Nanobody design review: a halobacterial winged helix-turn-helix protein

The target is a winged helix-turn-helix domain-containing protein from Halobacteria: MCTGAHRSPTADQPPSIDGSPPSVKLVYKTLEYEGPLTQKQLVEQTNLARPTVSNALSELERDGLVSERFYVQDARQRLYVLETDG

The starting binder is a 124-residue nanobody: EVQLVESGGGLVQPGGSLRLSCAASGFTSSIIWMGWFRQAPGQEREFVALINSRSGSTDYSDSAKGRFTISRDNAKNTVYLQMNSLKPEDTGVYFCAAKTVILTPDGYTSEYYWGQGTQVTVSS

Backbone model:
């Protein structure tokens, strides 16, 4: 096994945000406290730039900590939720 | 390099059923979800269903709930949409879609992929 321990969760540990950038931690904690939110709502509540929120959500999705739901018939509206079994 | 190929569309009478298939190939990035969208003539493309690749959880539009079921082959290369109790308003081109996330020098970014579509016509 490679020793890339910086950002690689192993089979021995569940995914976590411990090594994540502050923006990723803020987005995660905002979802934890507020429940499901759209990207627009996350931008509003965190005061982070929209690209920063988008990047954080993509990282969290890649790590299995966040998923999305389509809010209505409109495919442009996405609701982001924490995964508890990641 | 990445391809999504739909099949299973056709002409069916109201109340009938169809099963759509989407074969995925060439993906080297993490797939977040695969799903189905549809587009009737003169309308915008609308969400139908998706399945999350990691959790297997599903999501459906209001119009699909109770009638359509999305599922995935154990081999993970193919997703299906079982469509029951079809109505004329279900007529349209059905597109398979996938979302991936890749790591770039500027962080993680999302990519979206679309198939060419398969026609579903519900009519007498």

The target site spans a helical stretch from Asn55 to Arg62, strand residues including Glu68, Arg69, Phe70 and Arg78, and nearby loops. Numbering is sequential along each chain, with no antibody scheme, and every mutation is in the binder. All structures and binding outcomes here are computed rather than measured.

Design 1. Valine goes in place of Ile32 in CDR1 and isoleucine in place of Val101 in CDR3, on a starting binder with no reliable pose. Predicted affinity improves, making this the running best. Val32 rests against target Glu61, and Ile101 against target Ser58, Glu61 and Arg62. Together they may fit the helix better.

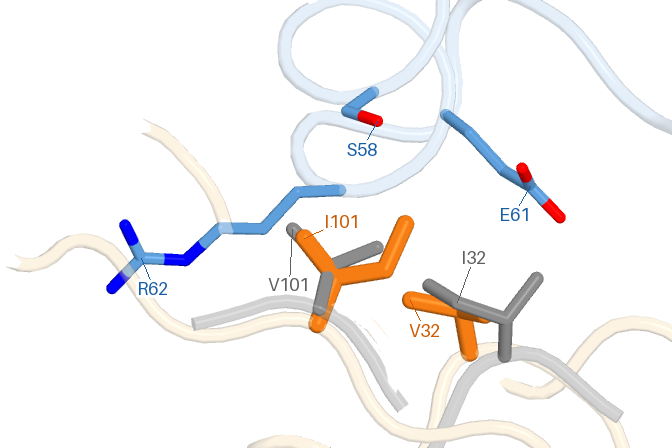
Val32 and Ile101 beside target Ser58, Glu61 and Arg62, with old side chains gray, new ones orange and target residues blue. In every panel, a dashed line is a polar contact in that particular model; the text goes by what most predictions agree on, which may be fewer bonds.

Design 2. Lysine goes in place of CDR3's Gly107, which grazes target Asn55. In this variant, predicted binding is far weaker than in the running best. No convincing pose emerges; the loop may need glycine's smallness or flexibility.

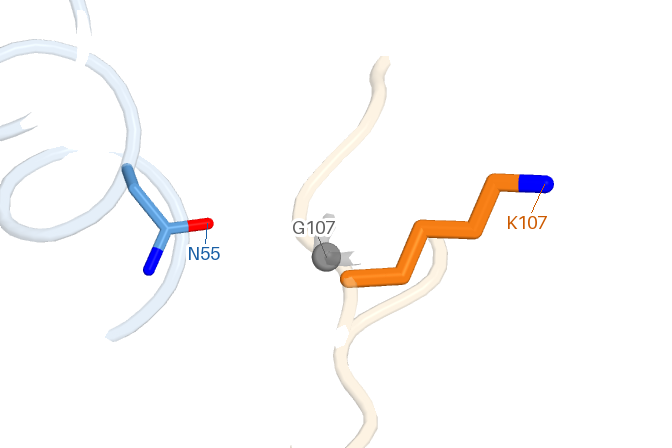
Lys107 overlaid on the earlier pose, near target Asn55.

Design 3. CDR3 takes arginine in place of Lys99, which forms salt bridges with target Glu61 and Glu68, and methionine in place of Ile102, which brushes target Arg62. Think of the pair as a large downgrade to predicted binding. The binder cannot be placed reliably, and either mutation could be responsible.

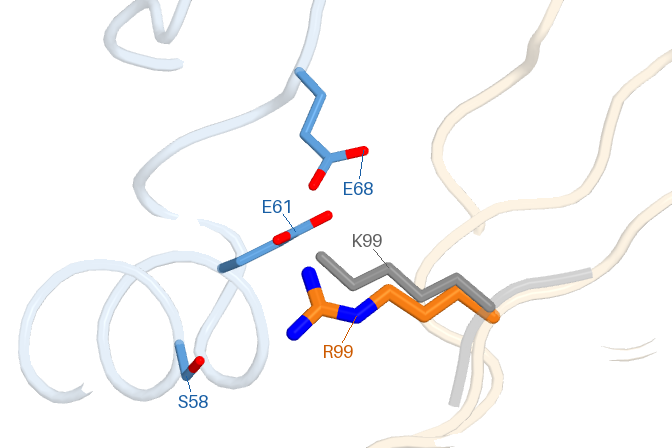
Arg99 overlaid on the earlier pose, near target Ser58, Glu61 and Glu68.

Design 4. Arginine alone goes in place of Lys99, the partner of those two target glutamates. Relative to the running best, this makes a far poorer predicted binder. Again there is no dependable pose. Since the charge is preserved, arginine's larger, flat head probably fits the acidic pair badly.

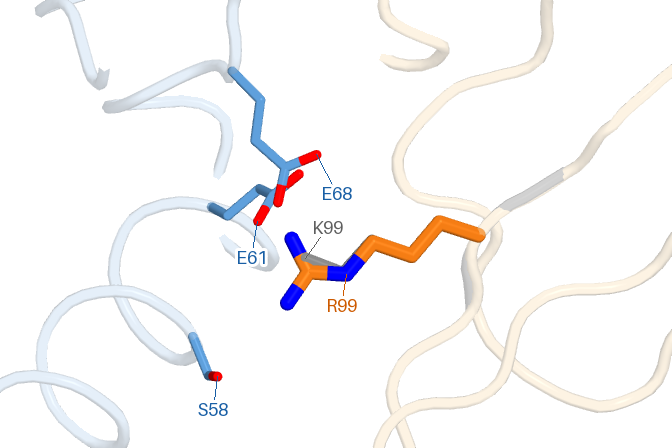
The single Arg99 mutation on the earlier pose, with target Glu61 and Glu68.

Design 5. CDR2 takes tryptophan in place of Arg54, which contacts target Asp63 and Gly64, and phenylalanine in place of Ser57, which hydrogen-bonds to target Glu83. CDR3 takes lysine in place of Leu103, which skims target Arg62. The predicted outcome is a looser binder. Trp54 reaches target Ser8, Pro9, Gly64 and the Arg62 backbone, Phe57 meets target Arg69, and Lys103 stays peripheral. The aromatic contacts may not repay the lost serine bond.

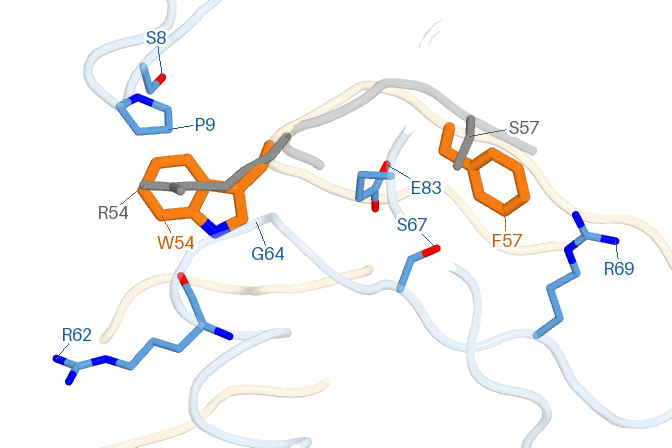
Trp54 and Phe57 with target Ser8, Pro9, Gly64, Arg69 and Glu83.

Design 6. CDR3 takes valine in place of Ile101, which lies on the target helix, plus serine in place of Asp106 and aspartate in place of Glu111, neither in lasting contact. Predicted affinity is roughly retained, and the running best stands. Val101 keeps target Ser58 and Arg62, adding a backbone hydrogen bond to the latter, while binder Phe37 gains target Ala75. This hints that Val32 matters more in design 1, without isolating it.

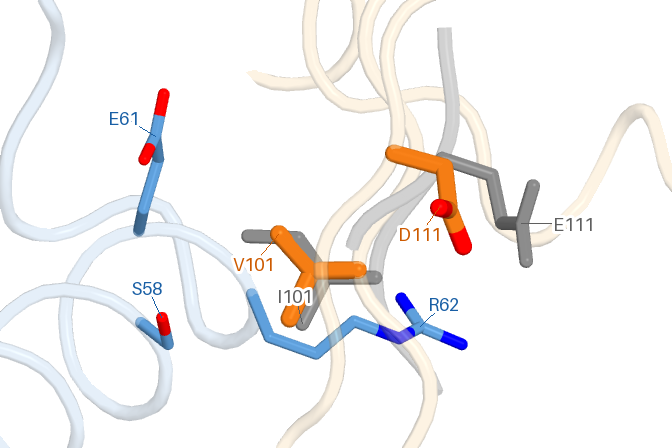
Val101 and Asp111, shown with target Ser58, Glu61 and Arg62.

Design 7. Aspartate goes in place of CDR2's Asn52, lysine in place of Arg54 and methionine in place of Gly107. Asn52 lightly touches target Ser67 and Glu83, Arg54 bonds to the target's Asp63 backbone, and Gly107 borders target Asn55. In this variant, modelled binding is far weaker. No pose is trustworthy, and losing Gly107 is a plausible cause, given design 2.

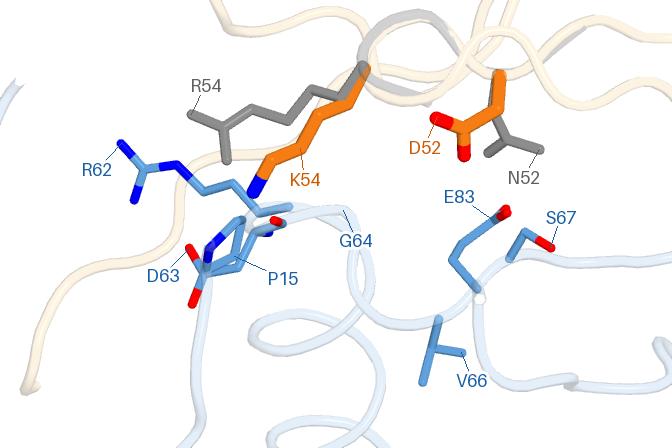
Asp52 and Lys54 overlaid on the earlier pose, near target Asp63, Ser67 and Glu83.

Design 8. Tyrosine goes in place of CDR1's Trp33, which hydrogen-bonds to target Glu68 and lies against Phe70. At the interface's edge, isoleucine goes in place of Leu103 and arginine in place of Gly107. Think of these as a steep downgrade to predicted binding. Placement becomes uncertain, but the glycine change could suffice, so Trp33's importance is unproven.

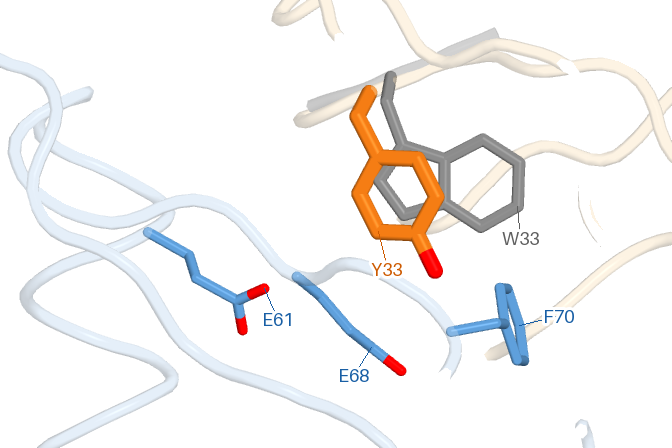
Tyr33 with target Glu61, Glu68 and Phe70.

Design 9. CDR3 takes tyrosine in place of Ile101 and histidine in place of Tyr108, both on the target helix, and aspartate in place of Tyr112, which hydrogen-bonds to target Arg78. Relative to the running best, the binder is predicted to be far poorer. It finds no credible pose, perhaps because several CDR3 contacts change at once.

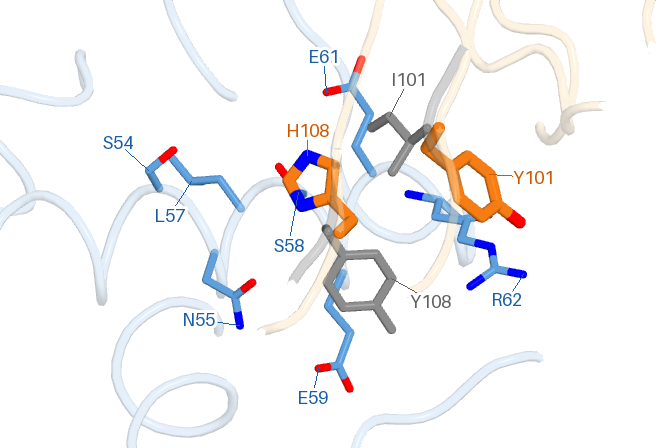
Tyr101 and His108 overlaid on the earlier pose, near target Asn55, Ser58 and Arg62.

Design 10. Valine goes in place of CDR2's Ser55, which hydrogen-bonds to target Glu83. The prediction is a tighter binder, which becomes the running best. Val55 nestles against target Gly64 and Glu83, and binder Asn52 gains a hydrogen bond to target Ser67. Nonpolar packing probably seats the loop better than the hydroxyl does.

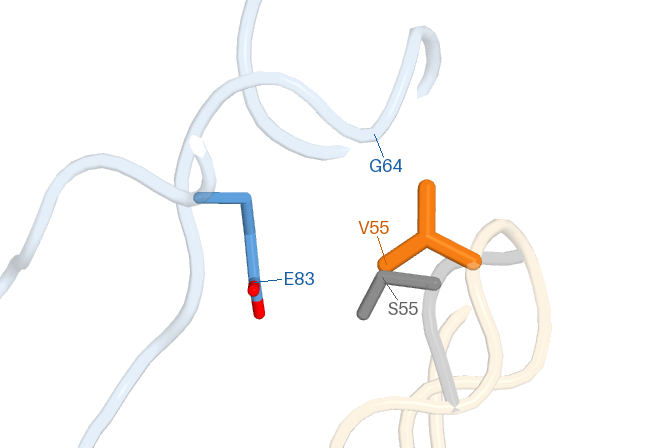
Val55 beside target Gly64 and Glu83.

Design 11. Asparagine goes in place of Ser57, bonded to target Glu83, and arginine in place of Tyr112, now hydrogen-bonded to target Glu68 and Arg78. Predicted affinity is sharply diminished. No reliable complex forms in the model. Repulsion between Arg112 and target Arg78 is possible, though Asn57 may contribute.

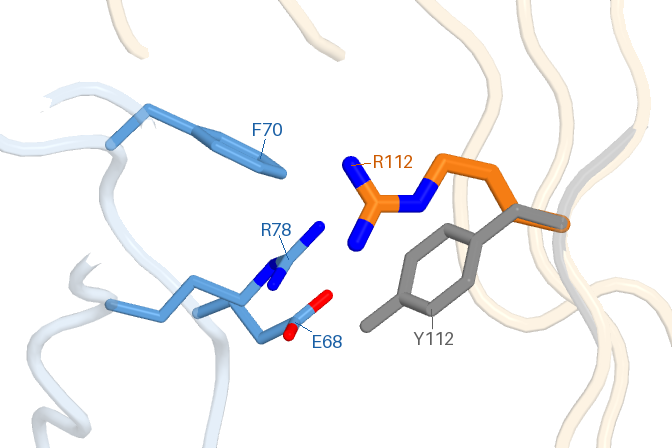
Arg112 overlaid on the earlier pose, near target Glu68, Phe70 and Arg78.

Design 12. Glycine goes in place of Asn52, glutamine in place of Arg54 and histidine in place of Tyr108. The originals contact the target at Ser67, at Arg62 and Gly64, and along the helix, respectively. In this variant, computed binding is far weaker. The pose is unresolved; His108, shared with design 9, is a suspect.

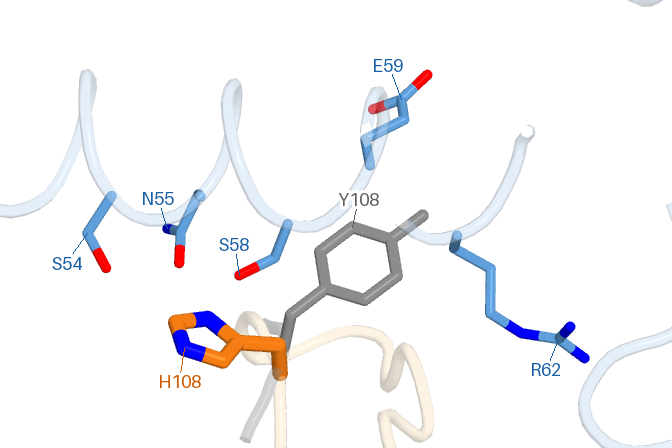
His108 with target Asn55, Ser58, Glu59 and Arg62.

Design 13. Lysine alone goes in place of Arg54, which hydrogen-bonds to the target's Arg62 backbone. Think of it as about neutral for predicted binding; the running best keeps arginine. Lys54 still touches target Arg62 and Gly64 without that bond, so the bond looks dispensable and design 7's loss probably arises elsewhere.

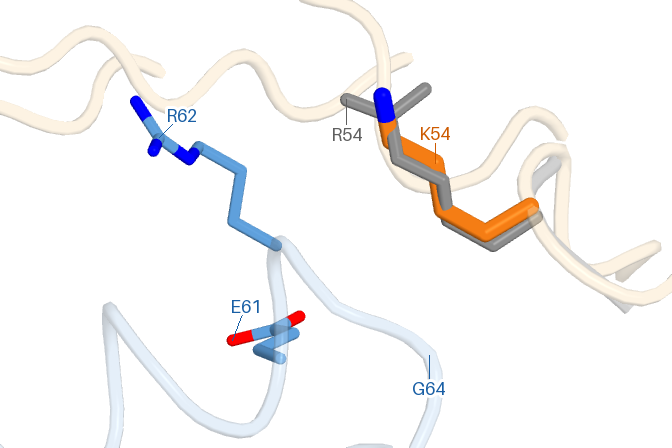
Lys54 with target Glu61, Arg62 and Gly64.

Design 14. CDR2 takes glutamate in place of Leu50, which touches target Phe70, and glutamate in place of Asp59, which touches target Arg69. CDR3 takes isoleucine in place of Thr109, which lacks steady contact. Relative to the running best, this is a better predicted binder, and all three carry forward. Glu50 keeps Phe70 and forms a salt bridge with Arg69, which also meets binder Glu59 and gains a hydrogen bond from binder Ser57. Ile109 stays unengaged. Charge pairing is the likeliest reason, though no mutation is isolated.

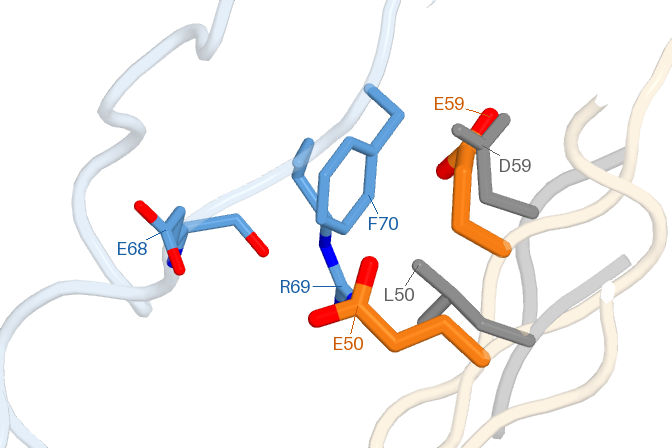
Binder Glu50 and Glu59 with target Glu68, Arg69 and Phe70.

Design 15. Glutamate goes in place of CDR2's Thr58, which just reaches target Arg69. The predicted outcome is a looser binder. Glu58 holds no stable contact, although binder Glu59 gains a salt bridge with Arg69. The contacts do not explain the decline.

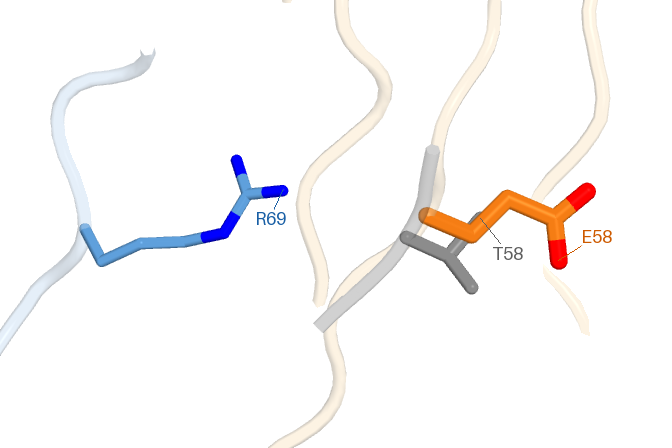
Glu58 shown with target Arg69.

Design 16. Tyrosine goes in place of Val55, now against target Glu83 and Gly86, valine in place of its unengaged neighbour Gly56, and asparagine in place of Tyr108 on the target helix. Predicted affinity falls far below the running best. With no clear pose, crowding in CDR2 and loss of the CDR3 ring are both plausible causes.

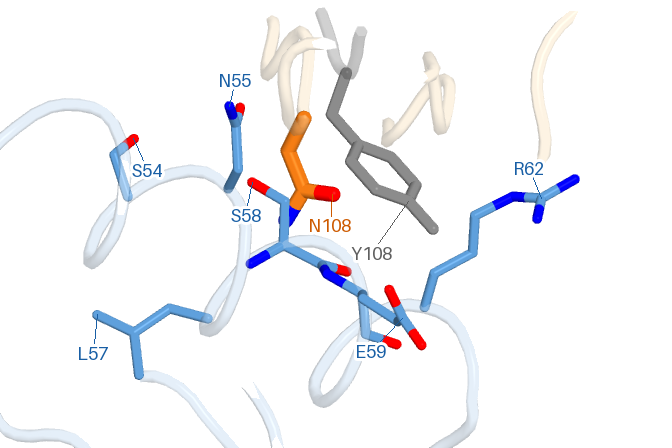
Asn108 overlaid on the earlier pose, near target Asn55, Ser58, Glu59 and Arg62.

Design 17. Tyrosine goes in place of Val32, against target Glu61, and tryptophan in place of Tyr112, bonded to target Glu68 and Arg78. In this variant, expected binding is far weaker. The model settles on no firm placement, perhaps because one or both larger side chains lack room.

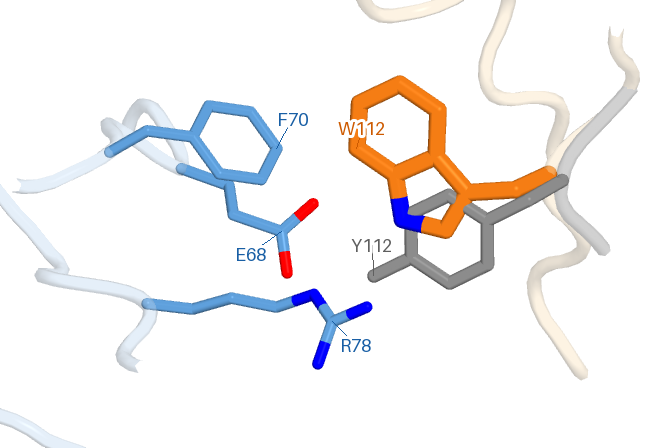
Trp112 overlaid on the earlier pose, near target Glu68, Phe70 and Arg78.

Design 18. Valine goes in place of Glu50, paired with target Arg69; serine in place of Arg54, on target Arg62 and Gly64; and glutamine in place of Leu103, grazing Arg62. Think of these as a large downgrade to predicted binding. Val50 keeps target Phe70 but loses the salt bridge, Ser54 scarcely reaches Gly64, and binder Asn52 and Ser57 lose their bonds to target Ser67 and Arg69. New hydrogen bonds, from Gln103 to target Arg62 and from binder Tyr108 to target Glu59, apparently cannot offset a loosened CDR2.

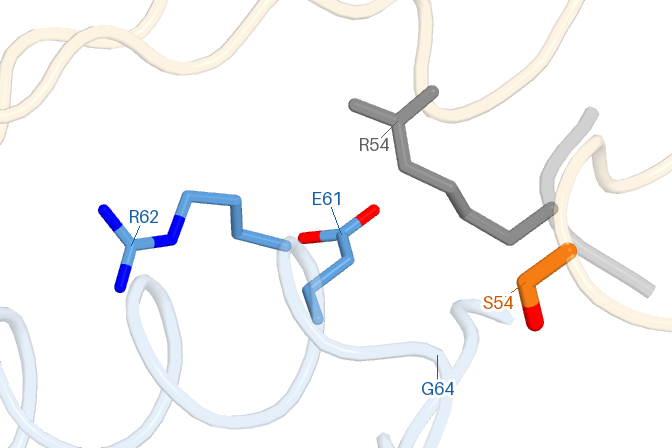
Ser54 with target Glu61, Arg62 and Gly64.

The overall best is design 14, carrying Val32, Glu50, Val55, Glu59, Ile101 and Ile109. It is predicted to bind far better than the start, with moderate confidence in its interface. Its sequence is: EVQLVESGGGLVQPGGSLRLSCAASGFTSSIVWMGWFRQAPGQEREFVAEINSRVGSTEYSDSAKGRFTISRDNAKNTVYLQMNSLKPEDTGVYFCAAKTIILTPDGYISEYYWGQGTQVTVSS

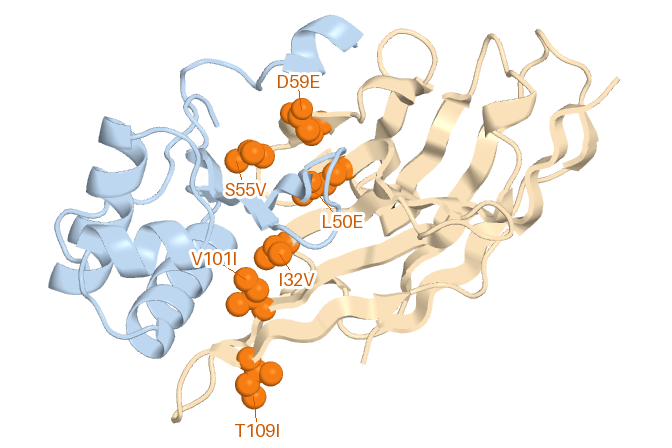
The whole final complex, with the target pale blue, the binder pale orange and side chains that differ from the start as orange spheres.

Along the target helix, the predictions favor compact aliphatic side chains at binder positions 32 and 101, glycine at 107 and tyrosine at 108. They favor lysine at 99, bridging target Glu61 and Glu68. On the strands, binder Trp33 and Tyr112 supply rings that also hydrogen-bond, and framework Phe37 and Phe47 cover target Phe70. In CDR2, the preferred arrangement has valine at 55, asparagine at 52, a long basic residue at 54, and Glu50, Ser57 and Glu59 around target Arg69.

The clearest things to avoid, each predicted to cost binding on its own, are arginine at 99, lysine at 107 and glutamate at 58. Replacing the interface aromatics or putting rings at 32 or 101 also looks unfavorable, though that evidence comes only from combined mutations.